Antibody Fv variants against a DUF2958 domain-containing protein from Acidobacteriota

Target sequence: MQLLTGELRASIPRLYSQEHVRLDERIVHAKFFFPAGNWTWFVTEGEEEDRDYRMFGFVIGFEEEWGYFSLNELESISAHGWTVERDIHFEPGKFADVIESFRKERGL

Starting Fv, numbered sequentially along each chain: VH: QVQLKESGPGILQPSQTLSLTCSFSGFSFLKPFMGFSWIRQPSGKGLEWLAHIRWNNKKYYNPSLKSRLKISKDTSNNQVFLKITSVDTADTATYYCVQRTIAYWGQGTSVTVSS VL: DIVLTQSPGSLAVSLGQRATISCRASESVLGLAFDSLHWYQQKPGQPPKLLIYRASIRQSGIPDRFSGSGSRTDFTLTINPVEADDVATYYCQQSLGGRSTFGAGTKLEIK

All structures and binding effects described here are computed predictions, not measurements.

1. With L to D at light position 32 and A to K at light position 33, the predicted interface is far worse than that of the parent sequence, which is retained. In the parent, these CDR-L1 residues lie against target F58, I60, I99 and F102, and their backbones hydrogen-bond to E64. The mutant has no reliable pose, plausibly because this hydrophobic patch tolerates charges poorly.

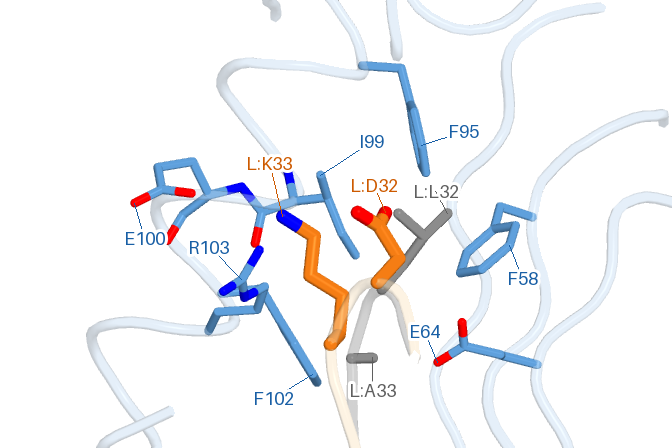
Light L32D and A33K, laid onto the parent pose near target F58, E64, I99 and F102, with old side chains gray, new ones orange and target residues blue. In every panel, a dashed line is a polar contact in that particular model; the discussion ignores those that don't recur across predictions.

2. The model suggests that G to H at light position 31 and I to R at light position 57 lower affinity, so both are dropped. Light G31 grazes target E64, and light I57 in CDR-L2 rests on target N38. The mutant cannot be placed with confidence, and the cause remains unclear.

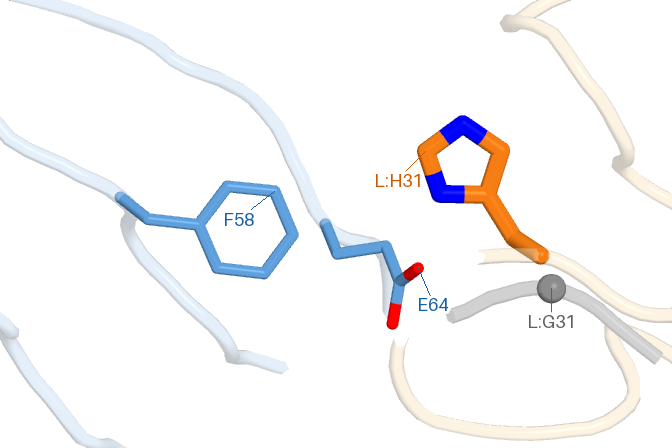
Light G31H near target F58 and E64.

3. The mutant with F to M at heavy position 29 and G to N at light position 31 is predicted to bind about equally well and is not adopted. Heavy position 29 loses its faint contact with target S76, while light N31 settles against target E64. Heavy R54 gains a salt bridge to target E63 and heavy L30 leaves target W39, so gains and losses may cancel.

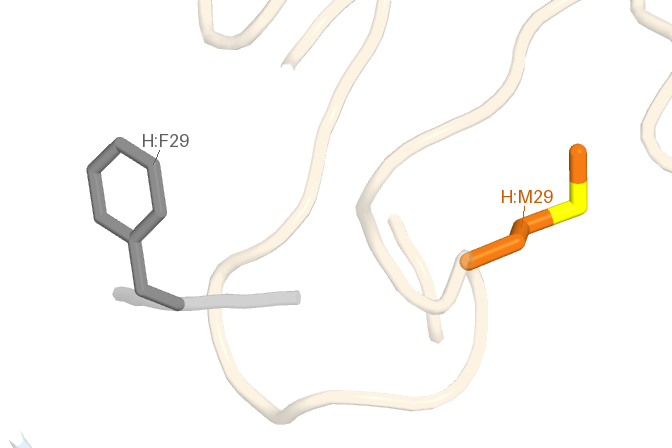
Heavy F29M, with the parent laid onto the new pose and no target residue close enough to draw.

4. For P to V at heavy position 32 and R to E at light position 54, the computed verdict is neutral, and the parent sequence stands. Heavy V32 keeps the proline's contact with target F69 and adds Y68 and E73. Light E54 trades hydrogen bonds to the backbone of target N38 and G61 for a salt bridge with R106, apparently without net benefit.

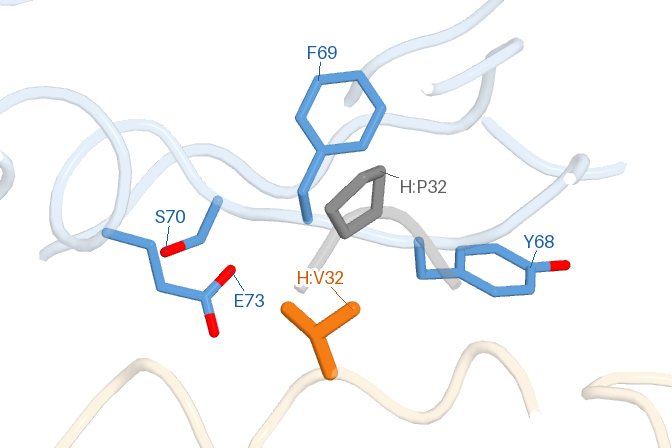
Heavy P32V near target Y68, F69 and E73, with the parent laid onto the new pose.

5. The binder with W to Y at heavy position 55 and G to F at light position 31 is expected to bind far less avidly and is discarded. In the parent, heavy W55 in CDR-H2 leans on target Y68. The mutant yields no dependable pose. Both bulky rings tried at light position 31 accompany such a loss, whereas asparagine does not. This hints at limited room, although neither ring is tested alone.

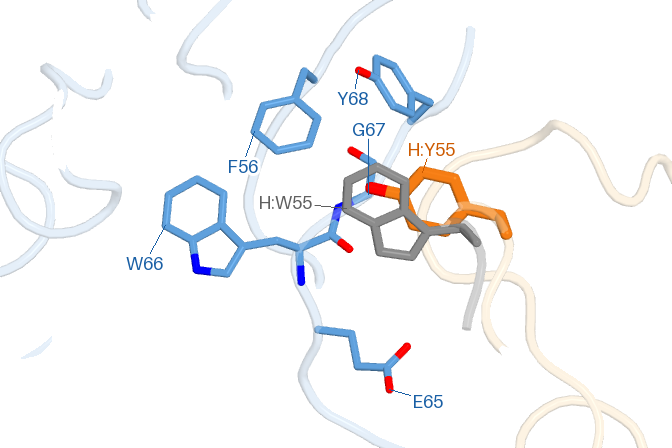
Heavy W55Y, laid onto the parent pose near target E65, W66, G67 and Y68.

6. With N to Q at heavy position 56, the predicted interface is far better, and this mutant becomes the parent sequence. The asparagine makes no lasting contact, whereas glutamine lies against target G67 and hydrogen-bonds to the backbone of W66 and Y68. Its extra methylene probably brings the amide within reach of this strand. In CDR-H1, heavy F33 moves from target V59 and G67 to W39 and W41, and heavy F29 gains target A79.

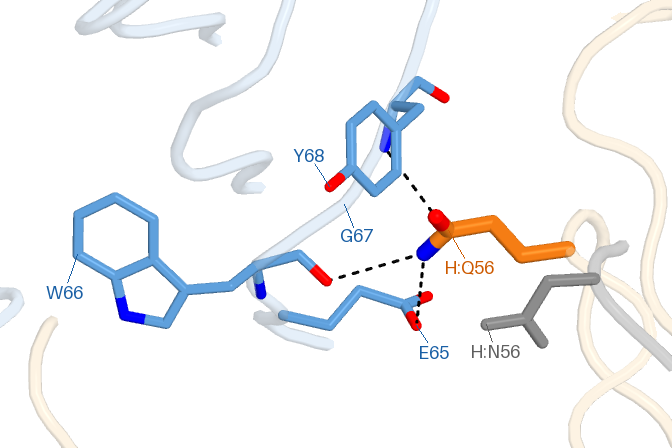
Heavy N56Q beside target W66, G67 and Y68, with the parent laid onto the new pose.

7. The model suggests that Q to E at heavy position 56 and F to A at light position 34 weaken binding, and neither is kept. Heavy E56 loses its hold on the strand, perhaps because a carboxylate cannot donate hydrogen bonds. Light A34 gives up the ring's packing against target I60, E63 and E64, making only a backbone hydrogen bond to E64. The pose shifts, and either edit could be responsible.

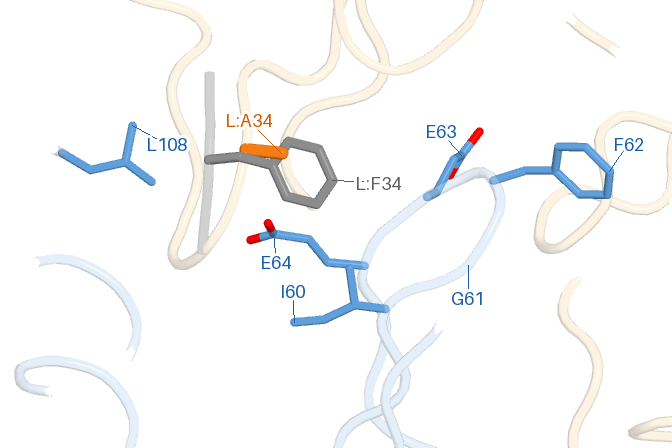
Light F34A near target I60, E63 and E64.

8. The mutant with L to Y at heavy position 30 is predicted to bind worse and is set aside. Leucine nestles against target W39 and I77, whereas tyrosine finds no stable contact. Heavy F33 also loses target E73 and I77. The site appears to suit leucine's shape better than a larger, rigid ring.

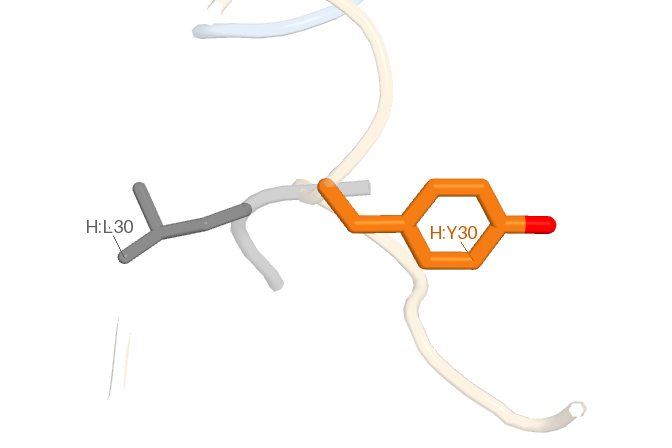
Heavy L30Y, with the parent laid onto the new pose and no target residue near enough to show.

9. For F to I at heavy position 33, the computed verdict is unfavorable, and phenylalanine stays. Its ring contacts target W39, W41, F69, E73, L74 and I77, while isoleucine reaches only W39. Hydrophobicity alone seems insufficient, and this largely aromatic pocket probably needs a broad ring to fill it.

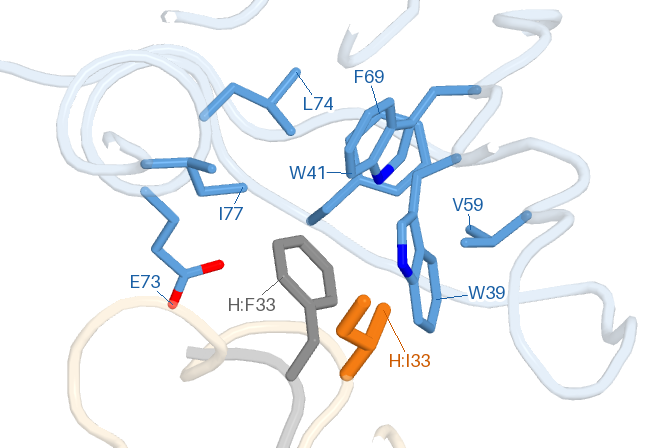
Heavy F33I among target W39, W41, F69, E73, L74 and I77.

10. The binder with G to S at heavy position 35 and R to I at heavy position 100 is expected to bind more avidly and becomes the parent sequence. Heavy S35 adds a hydrogen bond to target E63 where glycine has no steady contact. In CDR-H3, heavy I100 replaces a salt bridge to target E63 with packing against F62 and E63. The edits may cooperate, with serine satisfying the carboxylate while isoleucine covers the aromatic ring.

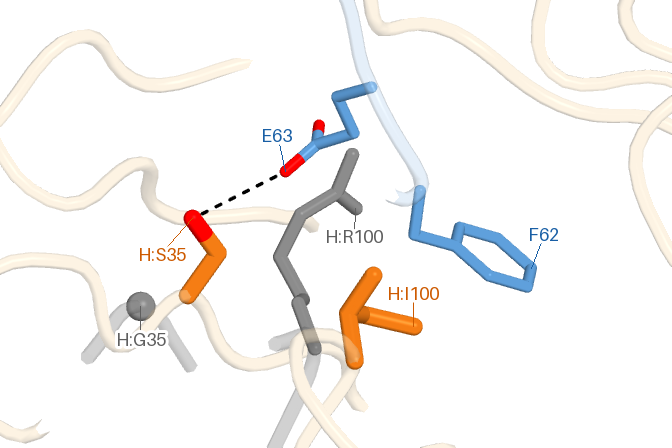
Heavy G35S and R100I beside target F62 and E63.

11. With L to Y at light position 32 and I to V at light position 57, the predicted interface is worse, and the parent sequence is unchanged. Light Y32 preserves the packing on target F58 and F95 and the backbone hydrogen bonds to E64 and R103. Light V57, like isoleucine, only brushes target N38. These local contacts do not explain the decline, although heavy S35 loses its hydrogen bond to target E63.

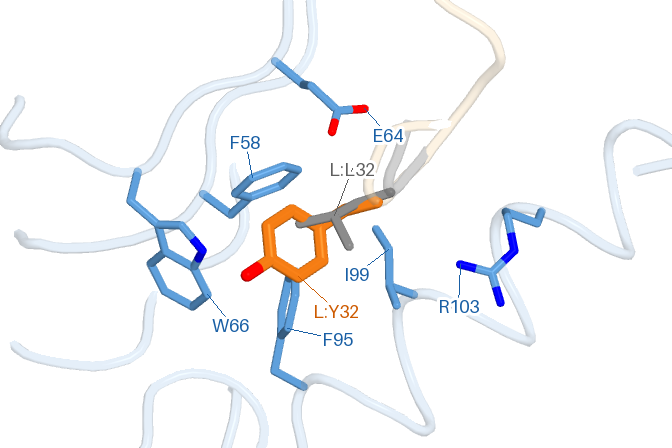
Light L32Y near target F58, E64, F95 and R103.

12. The model suggests that S to K at heavy position 28 and Y to F at light position 53 leave affinity about where it was, and they are not carried forward. Neither residue at heavy position 28 engages the target consistently. Light F53, a framework residue, still rests on target F62 but loses the hydrogen bond to N38, implying that the hydroxyl is dispensable.

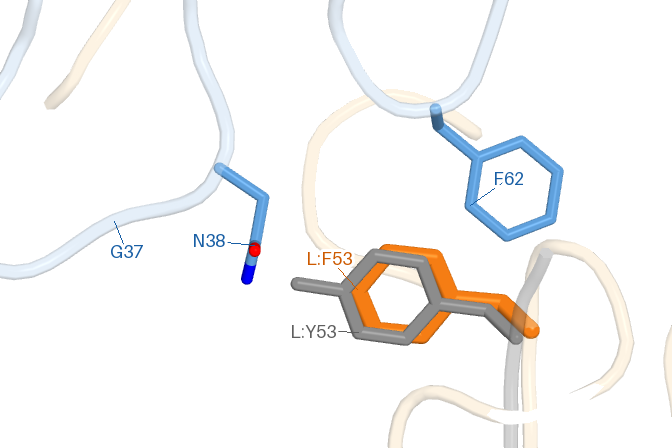
Light Y53F near target G37, N38 and F62.

13. The mutant with L to T at heavy position 30 and R to L at heavy position 54 is predicted to bind worse and is dropped. Heavy T30 loses the contacts with target W39, W41 and I77. Heavy L54 cannot reproduce the arginine's salt bridges to target E63 and E65, and the hydrogen bonds from heavy S35 and H52 to E63 also disappear. Both the hydrophobic and the electrostatic losses could contribute.

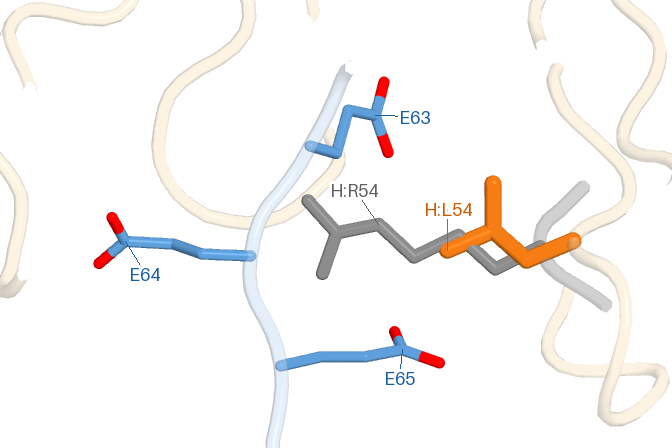
Heavy R54L near target E63, E64 and E65.

14. For W to R at heavy position 55 and A to G at heavy position 103, the computed verdict is favorable, and the mutant becomes the parent sequence. Heavy W55 lies against target V59 and E65 and hydrogen-bonds to E65. Arginine instead forms a salt bridge with target E73 and a hydrogen bond to the Y68 backbone. Heavy position 103 has no persistent contact before or after, so the arginine is the likelier contributor, though it is not tested alone.

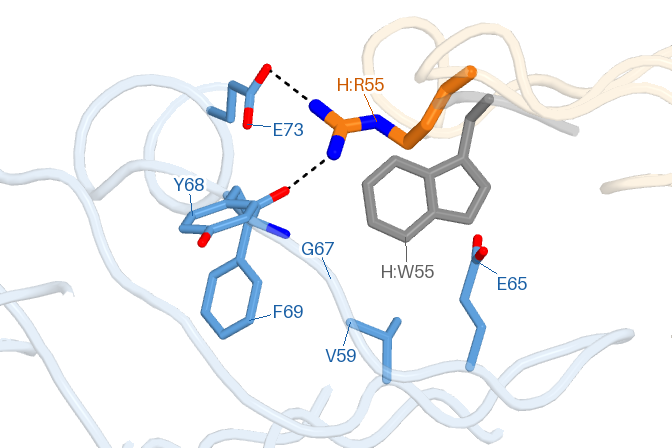
Heavy W55R near target V59, E65, Y68 and E73.

15. The binder with R to H at heavy position 54 and Y to M at light position 53 is expected to bind less avidly and is not retained. Heavy H54 hydrogen-bonds to target E65 but loses the salt bridges to E63 and E65, as expected of a shorter, mostly neutral side chain. Light M53 touches target N38 and F62 without the tyrosine's hydrogen bond. Heavy F29 and L30 also lose hydrophobic contacts, so the cause may be shared.

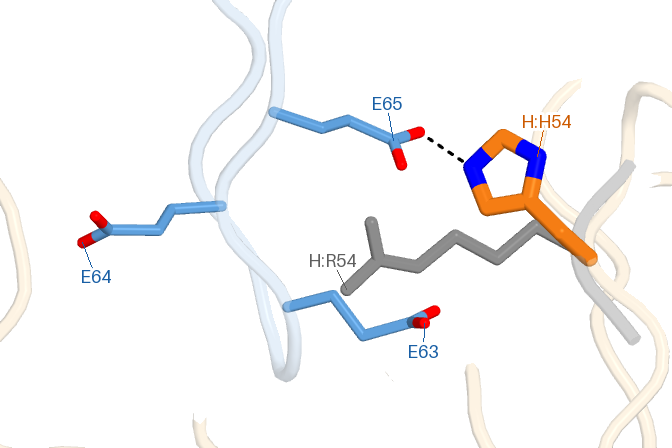
Heavy R54H beside target E63, E64 and E65.

16. With S to Y at heavy position 35 and R to N at light position 54, the predicted interface is worse, and the parent sequence stands. Heavy Y35 engages target E65 instead of E63, while heavy R54 loses its packing on E65, suggesting crowding. Light N54 hydrogen-bonds to the backbone of target G61 and F62 instead of N38 and G61. It also removes a positive charge near target R106, but the pair still gives no benefit.

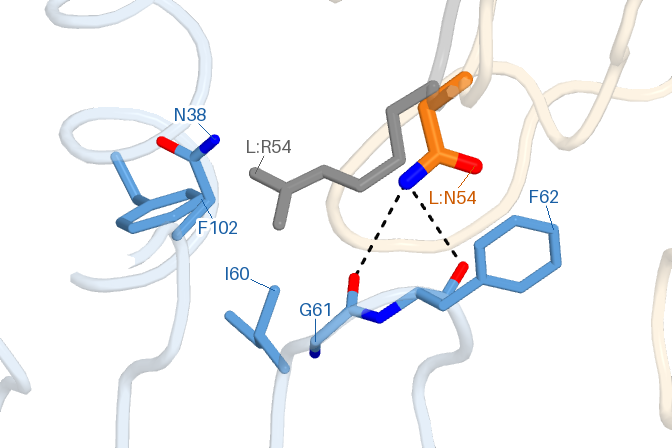
Light R54N near target N38, G61 and F62.

17. The model suggests that L to S at light position 30 and Y to H at light position 53 reduce affinity, so neither is adopted. Light S30 loses a marginal contact with target L108. Light H53 stays on target F62 without the hydrogen bond to N38. Because phenylalanine tolerates that same loss, the smaller, more polar ring or the edit at light position 30 is a likelier cause.

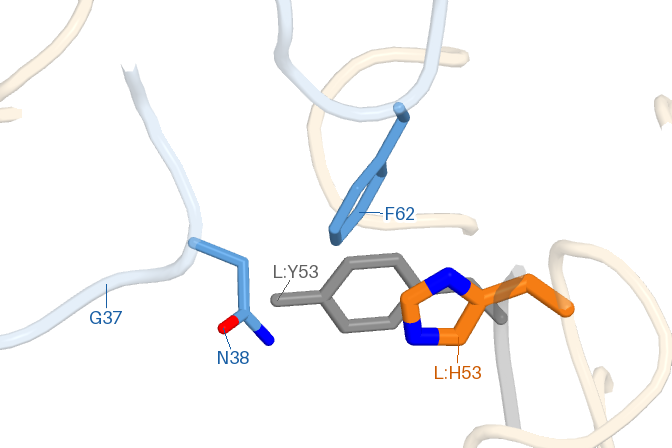
Light Y53H near target G37, N38 and F62.

18. The mutant with L to V at light position 32 and Y to I at light position 53 is predicted to bind worse and is discarded. Light V32 keeps the leucine's contacts and adds packing on target E64 and I99. Light I53 still touches target F62 but offers neither a ring nor a hydrogen bond to N38. Heavy F29, L30 and Q56 also lose contacts, and the effects of the edits cannot be separated.

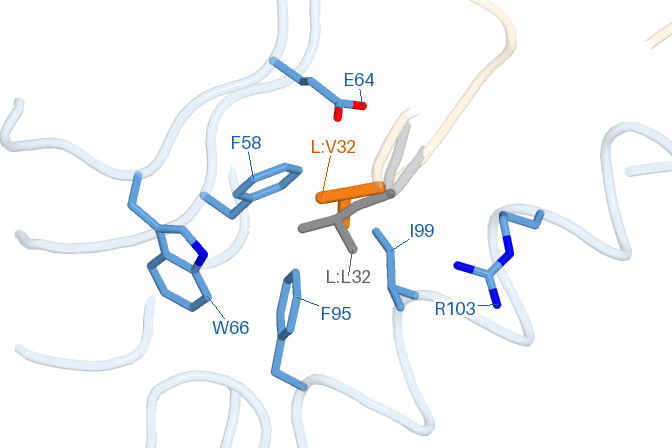
Light L32V near target F58, E64, F95 and I99.

The best design overall is mutant 14, which carries heavy G35S, W55R, N56Q, R100I and A103G with the light chain unchanged. Its interface is modelled with confidence and is predicted to be far better than the starting one.

Final sequence: VH: QVQLKESGPGILQPSQTLSLTCSFSGFSFLKPFMSFSWIRQPSGKGLEWLAHIRRQNKKYYNPSLKSRLKISKDTSNNQVFLKITSVDTADTATYYCVQITIGYWGQGTSVTVSS VL: DIVLTQSPGSLAVSLGQRATISCRASESVLGLAFDSLHWYQQKPGQPPKLLIYRASIRQSGIPDRFSGSGSRTDFTLTINPVEADDVATYYCQQSLGGRSTFGAGTKLEIK

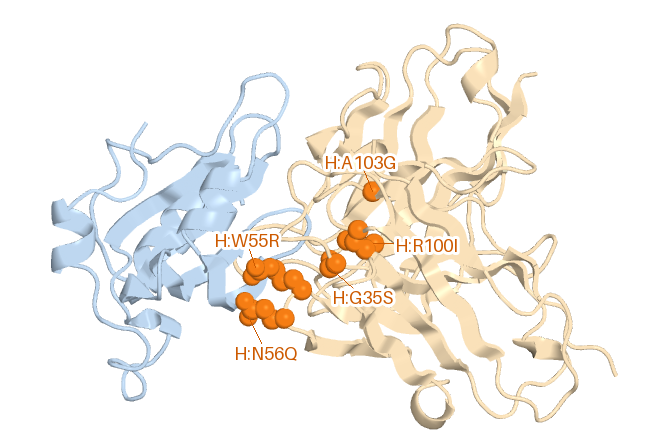
The whole final complex, with the target pale blue, the binder pale orange and side chains that differ from the start shown as orange spheres.

The predictions favor a binder that fills this target's hydrophobic patches and supplies hydrogen-bond donors and positive charge to the acidic residues beside them. Edits tested alone give the firmest evidence: phenylalanine at heavy position 33 for the pocket around target W39, W41 and F69, leucine at heavy position 30 against target W39 and I77, and glutamine at heavy position 56 to reach the target backbone at Y68.

Paired edits suggest arginines at heavy positions 54 and 55 for target E63, E65 and E73, and a small hydroxyl at heavy position 35 for E63. Target F62 appears to suit isoleucine at heavy position 100 and tyrosine or phenylalanine at light position 53. The patch around target F58, I60 and F102 is best matched, among the residues tried, by the original light L32, A33 and F34.

The predictions disfavor charges at light positions 32 and 33, large rings at light position 31 or heavy positions 30 and 35, a smaller side chain at heavy position 33, an acid at heavy position 56, and loss of the positive charge at heavy position 54. Most of these cautions rest on paired edits and are correspondingly tentative.